The target was a bacterial tRNA(adenine(34)) deaminase, an enzyme that converts adenosine to inosine at the wobble position of tRNA. The site comprised a face of its N-terminal helix and the neighboring strands and loops. All structures and effects on binding were predicted computationally, and none was tested in an assay.

Target sequence: MEIENFIHLALIQAKKALHIGEVPIGSVIVNKDKEIVGVGYNKTEKLSDPTAHAEIIAIKSAAKKLGDWRLDGHTIFTTIQPCEMCMGAIIEARIEEVYYGSTNTKKKNERKLIKSQLIKDAECTNLLKEFFKDLR

Starting 81-residue minibinder: DKDYKVFDILDALLSKEVFEELLKILKKYDKKRMKEAREAYKNGDKDKLLDIVIMVLSDEETMELLNVIKEYEEKKKKKKQ

This is the structural model for those sequences.
Amino acid sequence: MEIENFIHLALIQAKKALHIGEVPIGSVIVNKDKEIVGVGYNKTEKLSDPTAHAEIIAIKSAAKKLGDWRLDGHTIFTTIQPCEMCMGAIIEARIEEVYYGSTNTKKKNERKLIKSQLIKDAECTNLLKEFFKDLR
Amino acid sequence: DKDYKVFDILDALLSKEVFEELLKILKKYDKKRMKEAREAYKNGDKDKLLDIVIMVLSDEETMELLNVIKEYEEKKKKKKQ
Repeated sequence: MEIENFIHLALIQAKKALHIGEVPIGSVIVNKDKEIVGVGYNKTEKLSDPTAHAEIIAIKSAAKKLGDWRLDGHTIFTTIQPCEMCMGAIIEARIEEVYYGSTNTKKKNERKLIKSQLIKDAECTNLLKEFFKDLR
Repeated sequence: DKDYKVFDILDALLSKEVFEELLKILKKYDKKRMKEAREAYKNGDKDKLLDIVIMVLSDEETMELLNVIKEYEEKKKKKKQ
């Protein structure tokens, strides 16, 4: 497996982002057989979508191609170190390995400056419980 | 031989194998795009071929071509032995 080769293939995706005026970040996702099954590049501005990062788009691309959200045994190659949001998505997708071509030197970590409060509501709780009861 | 760059994606676009696959993808478009690609290939203009990939190919078409490039580079390494 040639890690640098896949990073450079992800760079082609980053150049597509650059061409449309986006932050030039690109990603590819590879299955166990070393086939590229997902691609993505940054489209945050074009889609007016704060989650439209290269990594998220690549995950959606791969999942759609496979017909399954579970990407066990897959590897993601991306041009820039994933942010916290994208790492969360990578973990949820069960992607096994992450390689990136450059660190994110601008540490603009999301801070927990957002008010968060539990509004305990029995109907919210019961709906979920009823769903899982039926599955047993 | 050992001075191989880790990759040369632009050189792969000038290979007959990869270029012919690019042409098959471009066949879905009008003859103007195919003519541009053929002239760039004839002139050894790697940058123009890359521009066509960047500007013209859909995400799925780009993924297809990236797999072709990957296979080409793998063959090149095996043949080197």

Each candidate was compared with the parent sequence, the best design up to that point. All mutations were in the binder.

The first candidate was Ile54Leu + Asn67Leu. Ile54 had rested against target Lys15, Lys16 and His19, while Asn67 had touched target Ile36 and hydrogen-bonded to its backbone. The pair was predicted to be very harmful. No reliable complex emerged, so the cause was uncertain, although a leucine side chain cannot make that hydrogen bond.

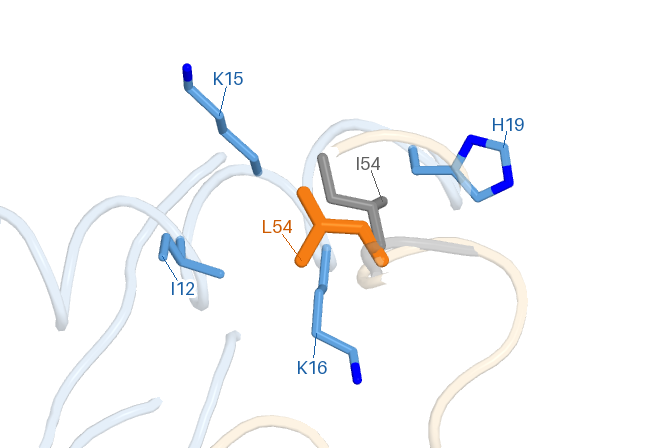
Ile54Leu overlaid on the parent pose near target Lys15, Lys16 and His19, with the old side chain gray, the new one orange and target residues blue. These views use one predicted model apiece and draw its polar contacts as dashes; only those that persist from model to model count as bonds in the text.

Val6Tyr + Leu66Met altered a valine that grazed target Glu4 and Asn5 and a leucine lying on target Leu9 and Ile12. The predicted effect was positive, and this became the parent sequence. Tyr6 found no stable contact, whereas Met66 kept the leucine's partners and added target Gln13, Val28, Ile36 and Val39. The longer, flexible side chain probably filled the largely hydrophobic groove between helix and strands better, though it was not tested alone.

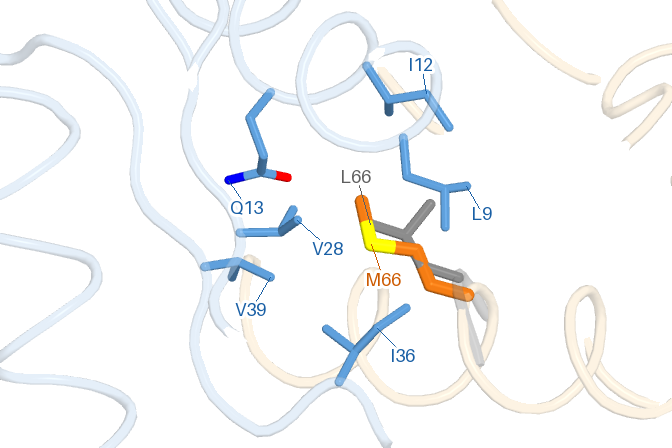
Leu66Met among target Leu9, Ile12, Gln13, Val28, Ile36 and Val39.

In Tyr4Phe + Leu50Met, the original tyrosine had no persistent contact and the leucine touched target Ile12. The candidate was computed to be favorable, and both mutations were carried forward. Phe4 lay against target Asn5 and Leu9, its backbone hydrogen-bonding to the former, while Met50 stayed on target Ile12. Binder Tyr6 now reached target Lys15. Losing the hydroxyl may have helped the ring at position 4 settle onto the helix.

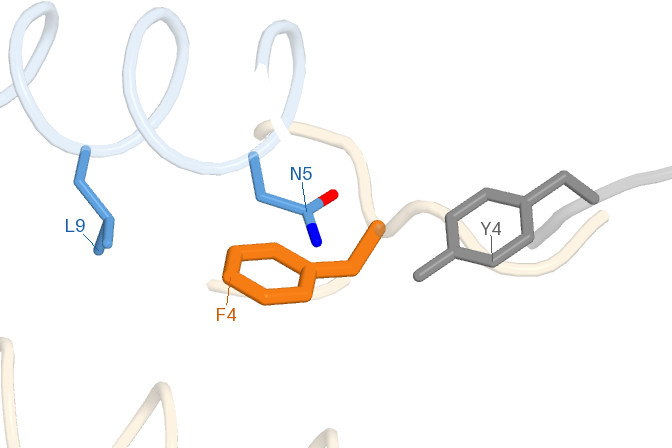
Tyr4Phe beside target Asn5 and Leu9, with the old binder overlaid on the new pose.

Ile54Met + Leu57Ile changed the isoleucine facing target Lys15, Lys16 and His19 and a loop leucine whose backbone hydrogen-bonded to target Lys16. The mutations were predicted to impair binding severely. The complex could not be placed with confidence. Both preserved hydrophobicity, suggesting that side-chain shape mattered here.

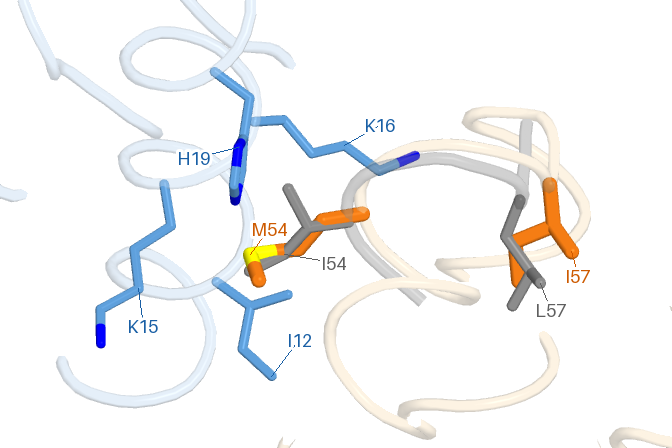
Ile54Met and Leu57Ile near target Ile12, Lys15, Lys16 and His19.

Next came Lys5Gln + Thr62Ile + Glu74Arg. Lys5 had contacted target His8, Thr62 had both leaned on and hydrogen-bonded to target Lys16, and Glu74 had sat near the like-charged target Glu2. The predicted effect was strongly negative. Gln5 only brushed target His8, Arg74 found no lasting partner, and Ile62 still touched target Lys16 but without a hydrogen bond. Losing that bond plausibly outweighed any relief of charge repulsion.

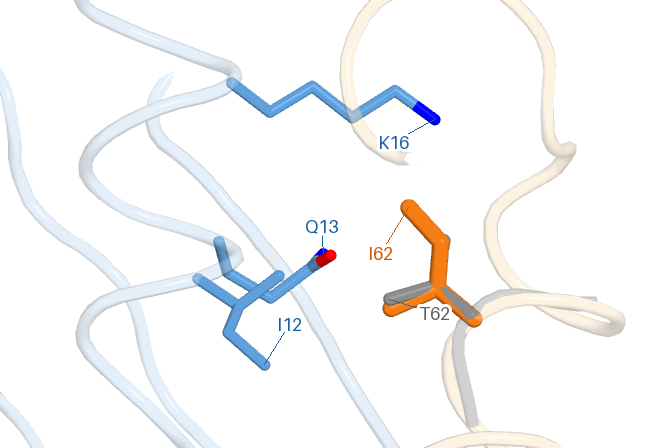
Thr62Ile beside target Ile12, Gln13 and Lys16.

Tyr6Val + Ala12Asp replaced a tyrosine that by now covered target Leu11 and Lys15 and made a backbone hydrogen bond to target His8, along with an alanine lacking steady contacts. This was computed to be unfavorable. Val6 touched only target His8, and Asp12 engaged nothing consistently. Valine was probably too short to span the patch under the ring.

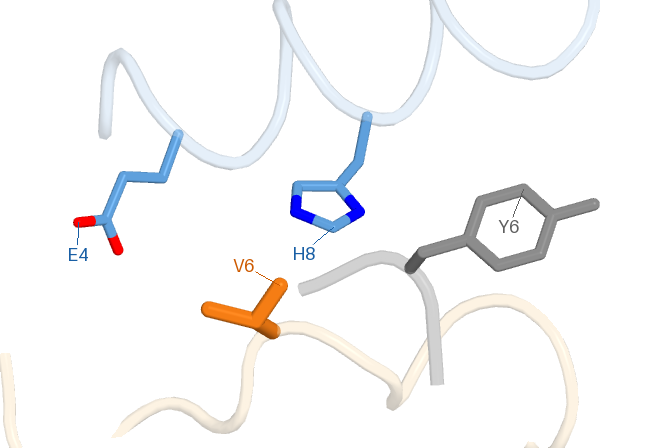
Tyr6Val near target Glu4 and His8, with the old binder overlaid on the new pose.

Ile54Ser + Glu60Asp + Glu74Lys involved the isoleucine on target Lys15, Lys16 and His19, a glutamate with no regular partner, and the glutamate near target Glu2. The combination was predicted to be harmful. Ser54 still touched both lysines and hydrogen-bonded to target His19, while Asp60 and Lys74 made no stable contacts. Binder Tyr6 also left target Leu11 and Lys15. The new bond may not have repaid the lost nonpolar packing.

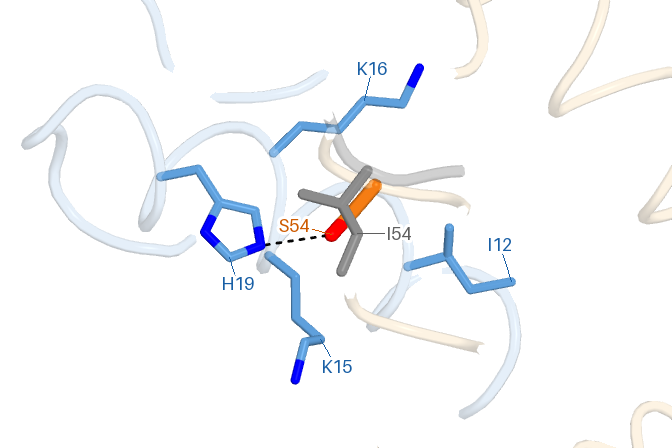
Ile54Ser with target Ile12, Lys15, Lys16 and His19.

Asp3His + Tyr6Trp + Glu73Leu changed an aspartate close to the like-charged target Glu4, the tyrosine on target Leu11 and Lys15, and a glutamate without a steady partner. These mutations were predicted to improve binding and entered the parent sequence. Trp6 added target Ile12 to the tyrosine's packing partners, His3 skimmed target Glu4 and Asn5, and Leu73 made no persistent contact. The broader ring and the removal of a repulsive charge could each have contributed.

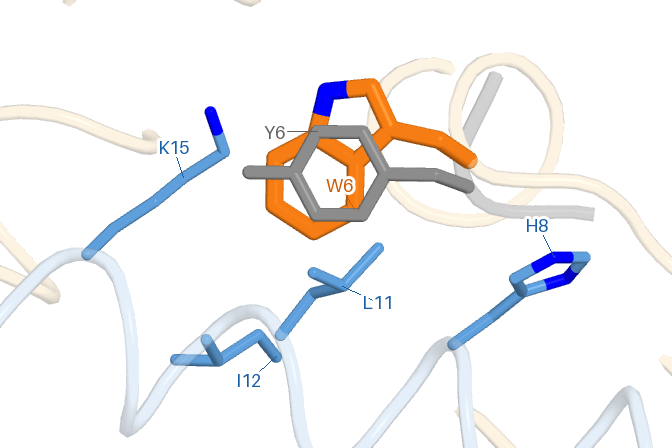
Tyr6Trp with target His8, Leu11, Ile12 and Lys15.

Asn67Leu + Lys70Leu replaced residues that hydrogen-bonded to the backbones of target Ile36 and Lys34, respectively, with Lys70 also touching target Phe6. The result was computed to be highly unfavorable. Leu67 remained against target Ile36 and Leu70 shifted to target Met1 and Asn5, but both bonds were gone. The backbone of this target loop apparently needed polar partners.

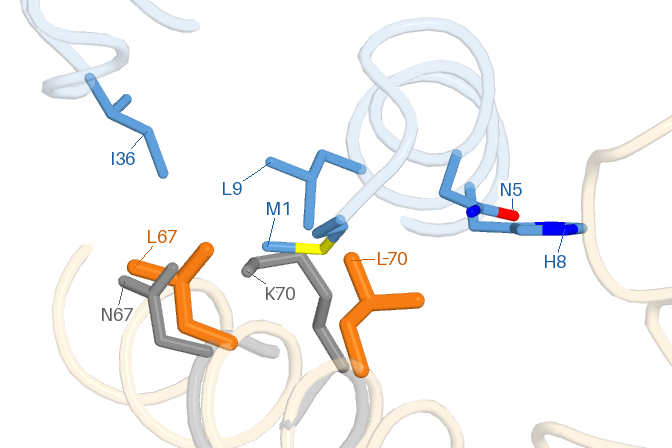
Asn67Leu and Lys70Leu near target Met1, Asn5 and Ile36, with the old binder overlaid on the new pose.

Lys2Tyr + Asp59Ser was then examined. Lys2 had made a backbone hydrogen bond to target Asn5. Asp59 had formed a salt bridge with target Lys43, hydrogen-bonded to target Gln13 and rested on target Val39 and Tyr41. A large negative effect was predicted. Tyr2 had no stable contact, and Ser59 only grazed target Gln13, Val39 and Tyr41, probably lacking the reach and charge to hold this polar cluster.

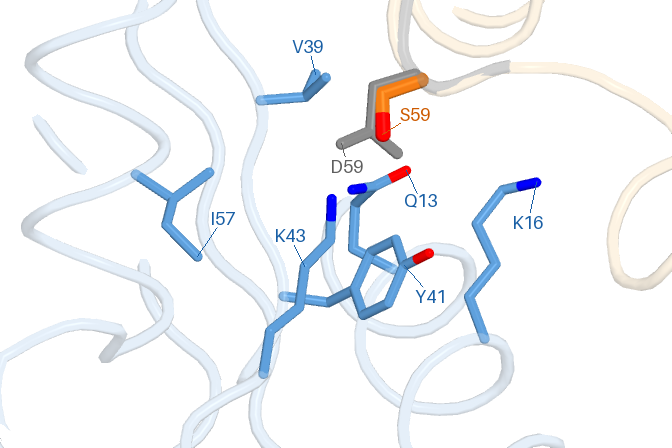
Asp59Ser near target Gln13, Val39, Tyr41 and Lys43.

In Trp6Leu + Met55Glu + Lys77Glu, the tryptophan had covered target Leu11, Ile12 and Lys15, the methionine had touched target His19, and the lysine no longer had a consistent partner. The set was predicted to impair binding. Glu55 stayed on target His19 and Glu77 brushed target Met1 and Asn5, while Leu6 made only glancing contact with target His8. As with valine, an aliphatic side chain seemed a poor substitute for the ring.

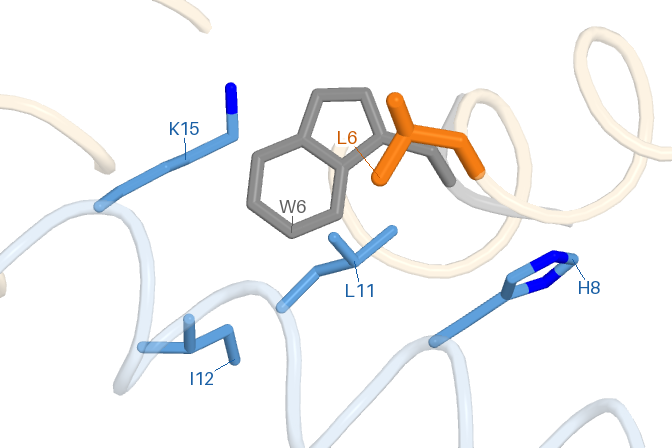
Trp6Leu with target His8, Leu11, Ile12 and Lys15.

Lys5Tyr + Trp6Tyr altered a lysine that now only skimmed target His8 and the tryptophan on target Leu11, Ile12 and Lys15. The exchange was predicted to be harmless but gave no clear gain, and the parent sequence was kept. Tyr5 lay against target His8, and Tyr6 retained target Leu11 and Lys15. Either ring appeared workable at position 6, although Tyr5 may have offset the lost contact with target Ile12.

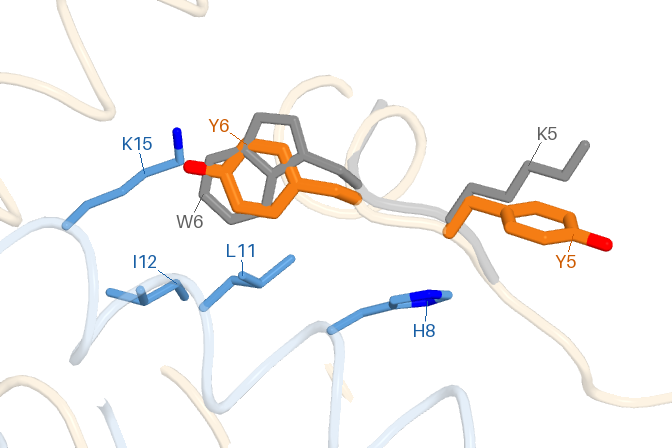
Lys5Tyr and Trp6Tyr beside target His8, Leu11, Ile12 and Lys15.

Thr62Phe + Asn67Asp changed the hydrogen-bond partners of target Lys16 and the target Ile36 backbone. The candidate was predicted to be severely harmful. With no dependable pose, explanations remained tentative: phenylalanine is bulky and has no hydroxyl, and aspartate lacks asparagine's amide donor.

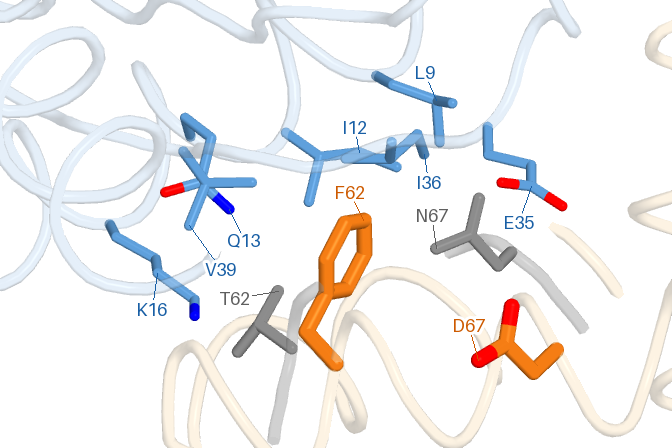
Thr62Phe and Asn67Asp near target Gln13, Lys16, Glu35 and Ile36.

Asp59Tyr + Asn67Val replaced the aspartate paired with target Lys43 and Gln13 and the asparagine bonded to target Ile36. Their predicted effect was sharply negative. Again no convincing complex was obtained. Neither new side chain could reproduce the original's polar interactions, and the tyrosine may also have been too large.

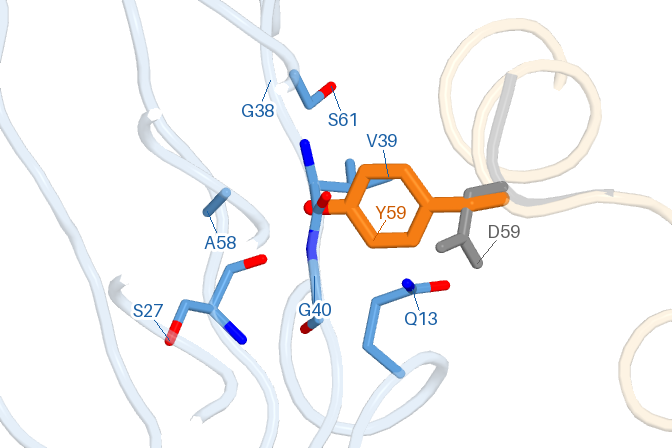
Asp59Tyr overlaid on the parent pose near target Gln13, Gly38, Val39 and Gly40.

Phe4Met + Asp59Ala altered the ring on target Asn5 and Leu9 and the aspartate among target Gln13, Val39, Tyr41 and Lys43. The pair was computed to be very unfavorable. Met4 kept target Asn5 but lost target Leu9. Ala59 retained target Tyr41 and a backbone hydrogen bond to target Gln13, but no salt bridge. Binder Met66 also lost target Val28 and Val39, suggesting that the disturbance spread along the binder helix.

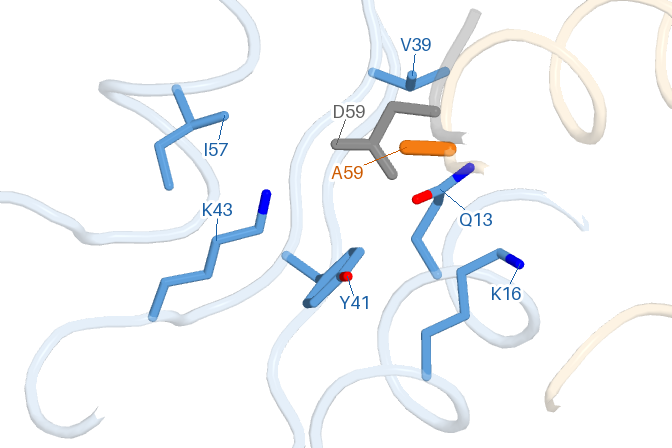
Asp59Ala near target Gln13, Val39, Tyr41 and Lys43.

Lys5Leu + Met63Ile changed the lysine grazing target His8 and a methionine stretched along target Ile36 through Val39 and out to target Lys65. The predicted effect was negative. Leu5 likewise grazed target His8, while Ile63 lost target Val37 and Lys65, and the salt bridge from binder Asp59 disappeared. A shorter, branched side chain probably fitted the strand less well.

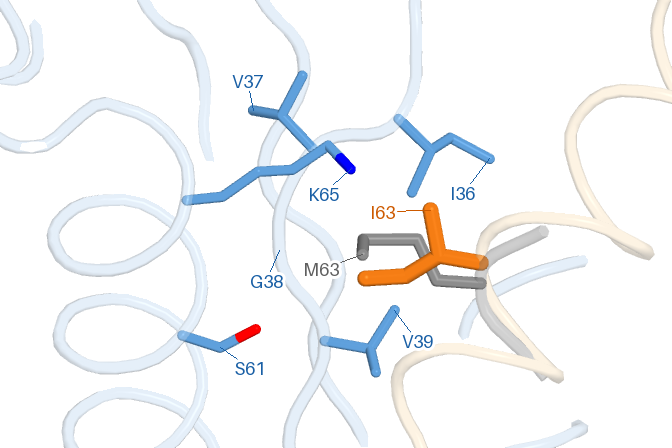
Met63Ile with target Ile36, Val37, Gly38, Val39 and Lys65.

Lys2Tyr + Thr62Ser replaced the lysine whose backbone bonded to target Asn5 and the threonine on target Lys16. The mutations were predicted to impair binding greatly. Tyr2 merely brushed target Met1. Ser62 kept the hydrogen bond to target Lys16 but not the packing, and binder Asp59 lost its bond to target Gln13. Threonine's methyl group may therefore have mattered too, although Lys2Tyr had also appeared in another strongly unfavorable candidate.

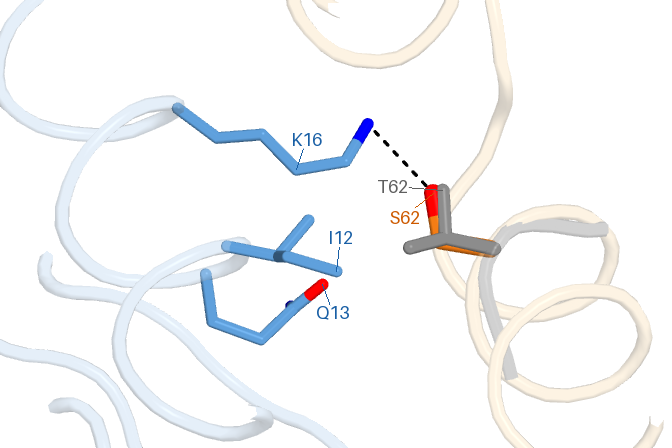
Thr62Ser beside target Ile12, Gln13 and Lys16.

The best design overall was the parent sequence formed by Asp3His + Tyr6Trp + Glu73Leu, which also carried Tyr4Phe + Leu50Met + Leu66Met. It was computed to be far more favorable than the starting design, with a confidently predicted interface.

Final sequence: DKHFKWFDILDALLSKEVFEELLKILKKYDKKRMKEAREAYKNGDKDKLMDIVIMVLSDEETMELMNVIKEYLEKKKKKKQ

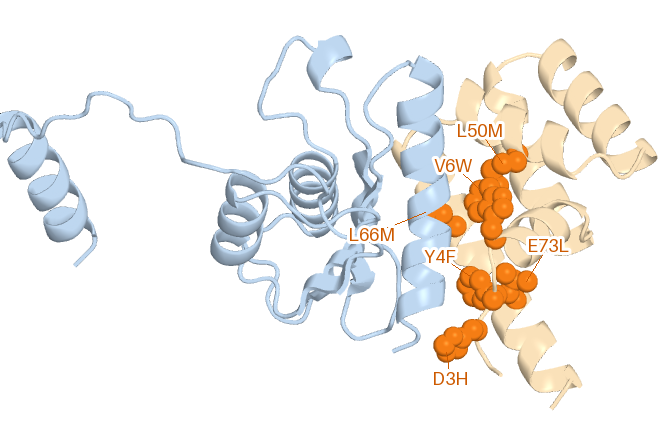
The final complex, with the target pale blue, the binder pale orange and side chains differing from the start as orange spheres.

Although no mutation was tested singly, the predictions favored a hydrophobic center bordered by specific polar contacts. In the binder, this meant methionine at 66 between the target's helix and strands, methionine at 63 along the strand, phenylalanine at 4 on target Leu9, tryptophan or tyrosine at 6 over target Leu11 and Lys15, and isoleucine at 54 by target His19. The favored polar anchors were binder Asp59 for target Lys43 and Gln13, binder Thr62 for target Lys16, and binder Asn67 and Lys70 for the backbone of target Ile36 and Lys34. The predictions argued against replacing these anchors with nonpolar or smaller residues, removing the ring at 6, or reshaping positions 54 and 63, even with similarly hydrophobic side chains.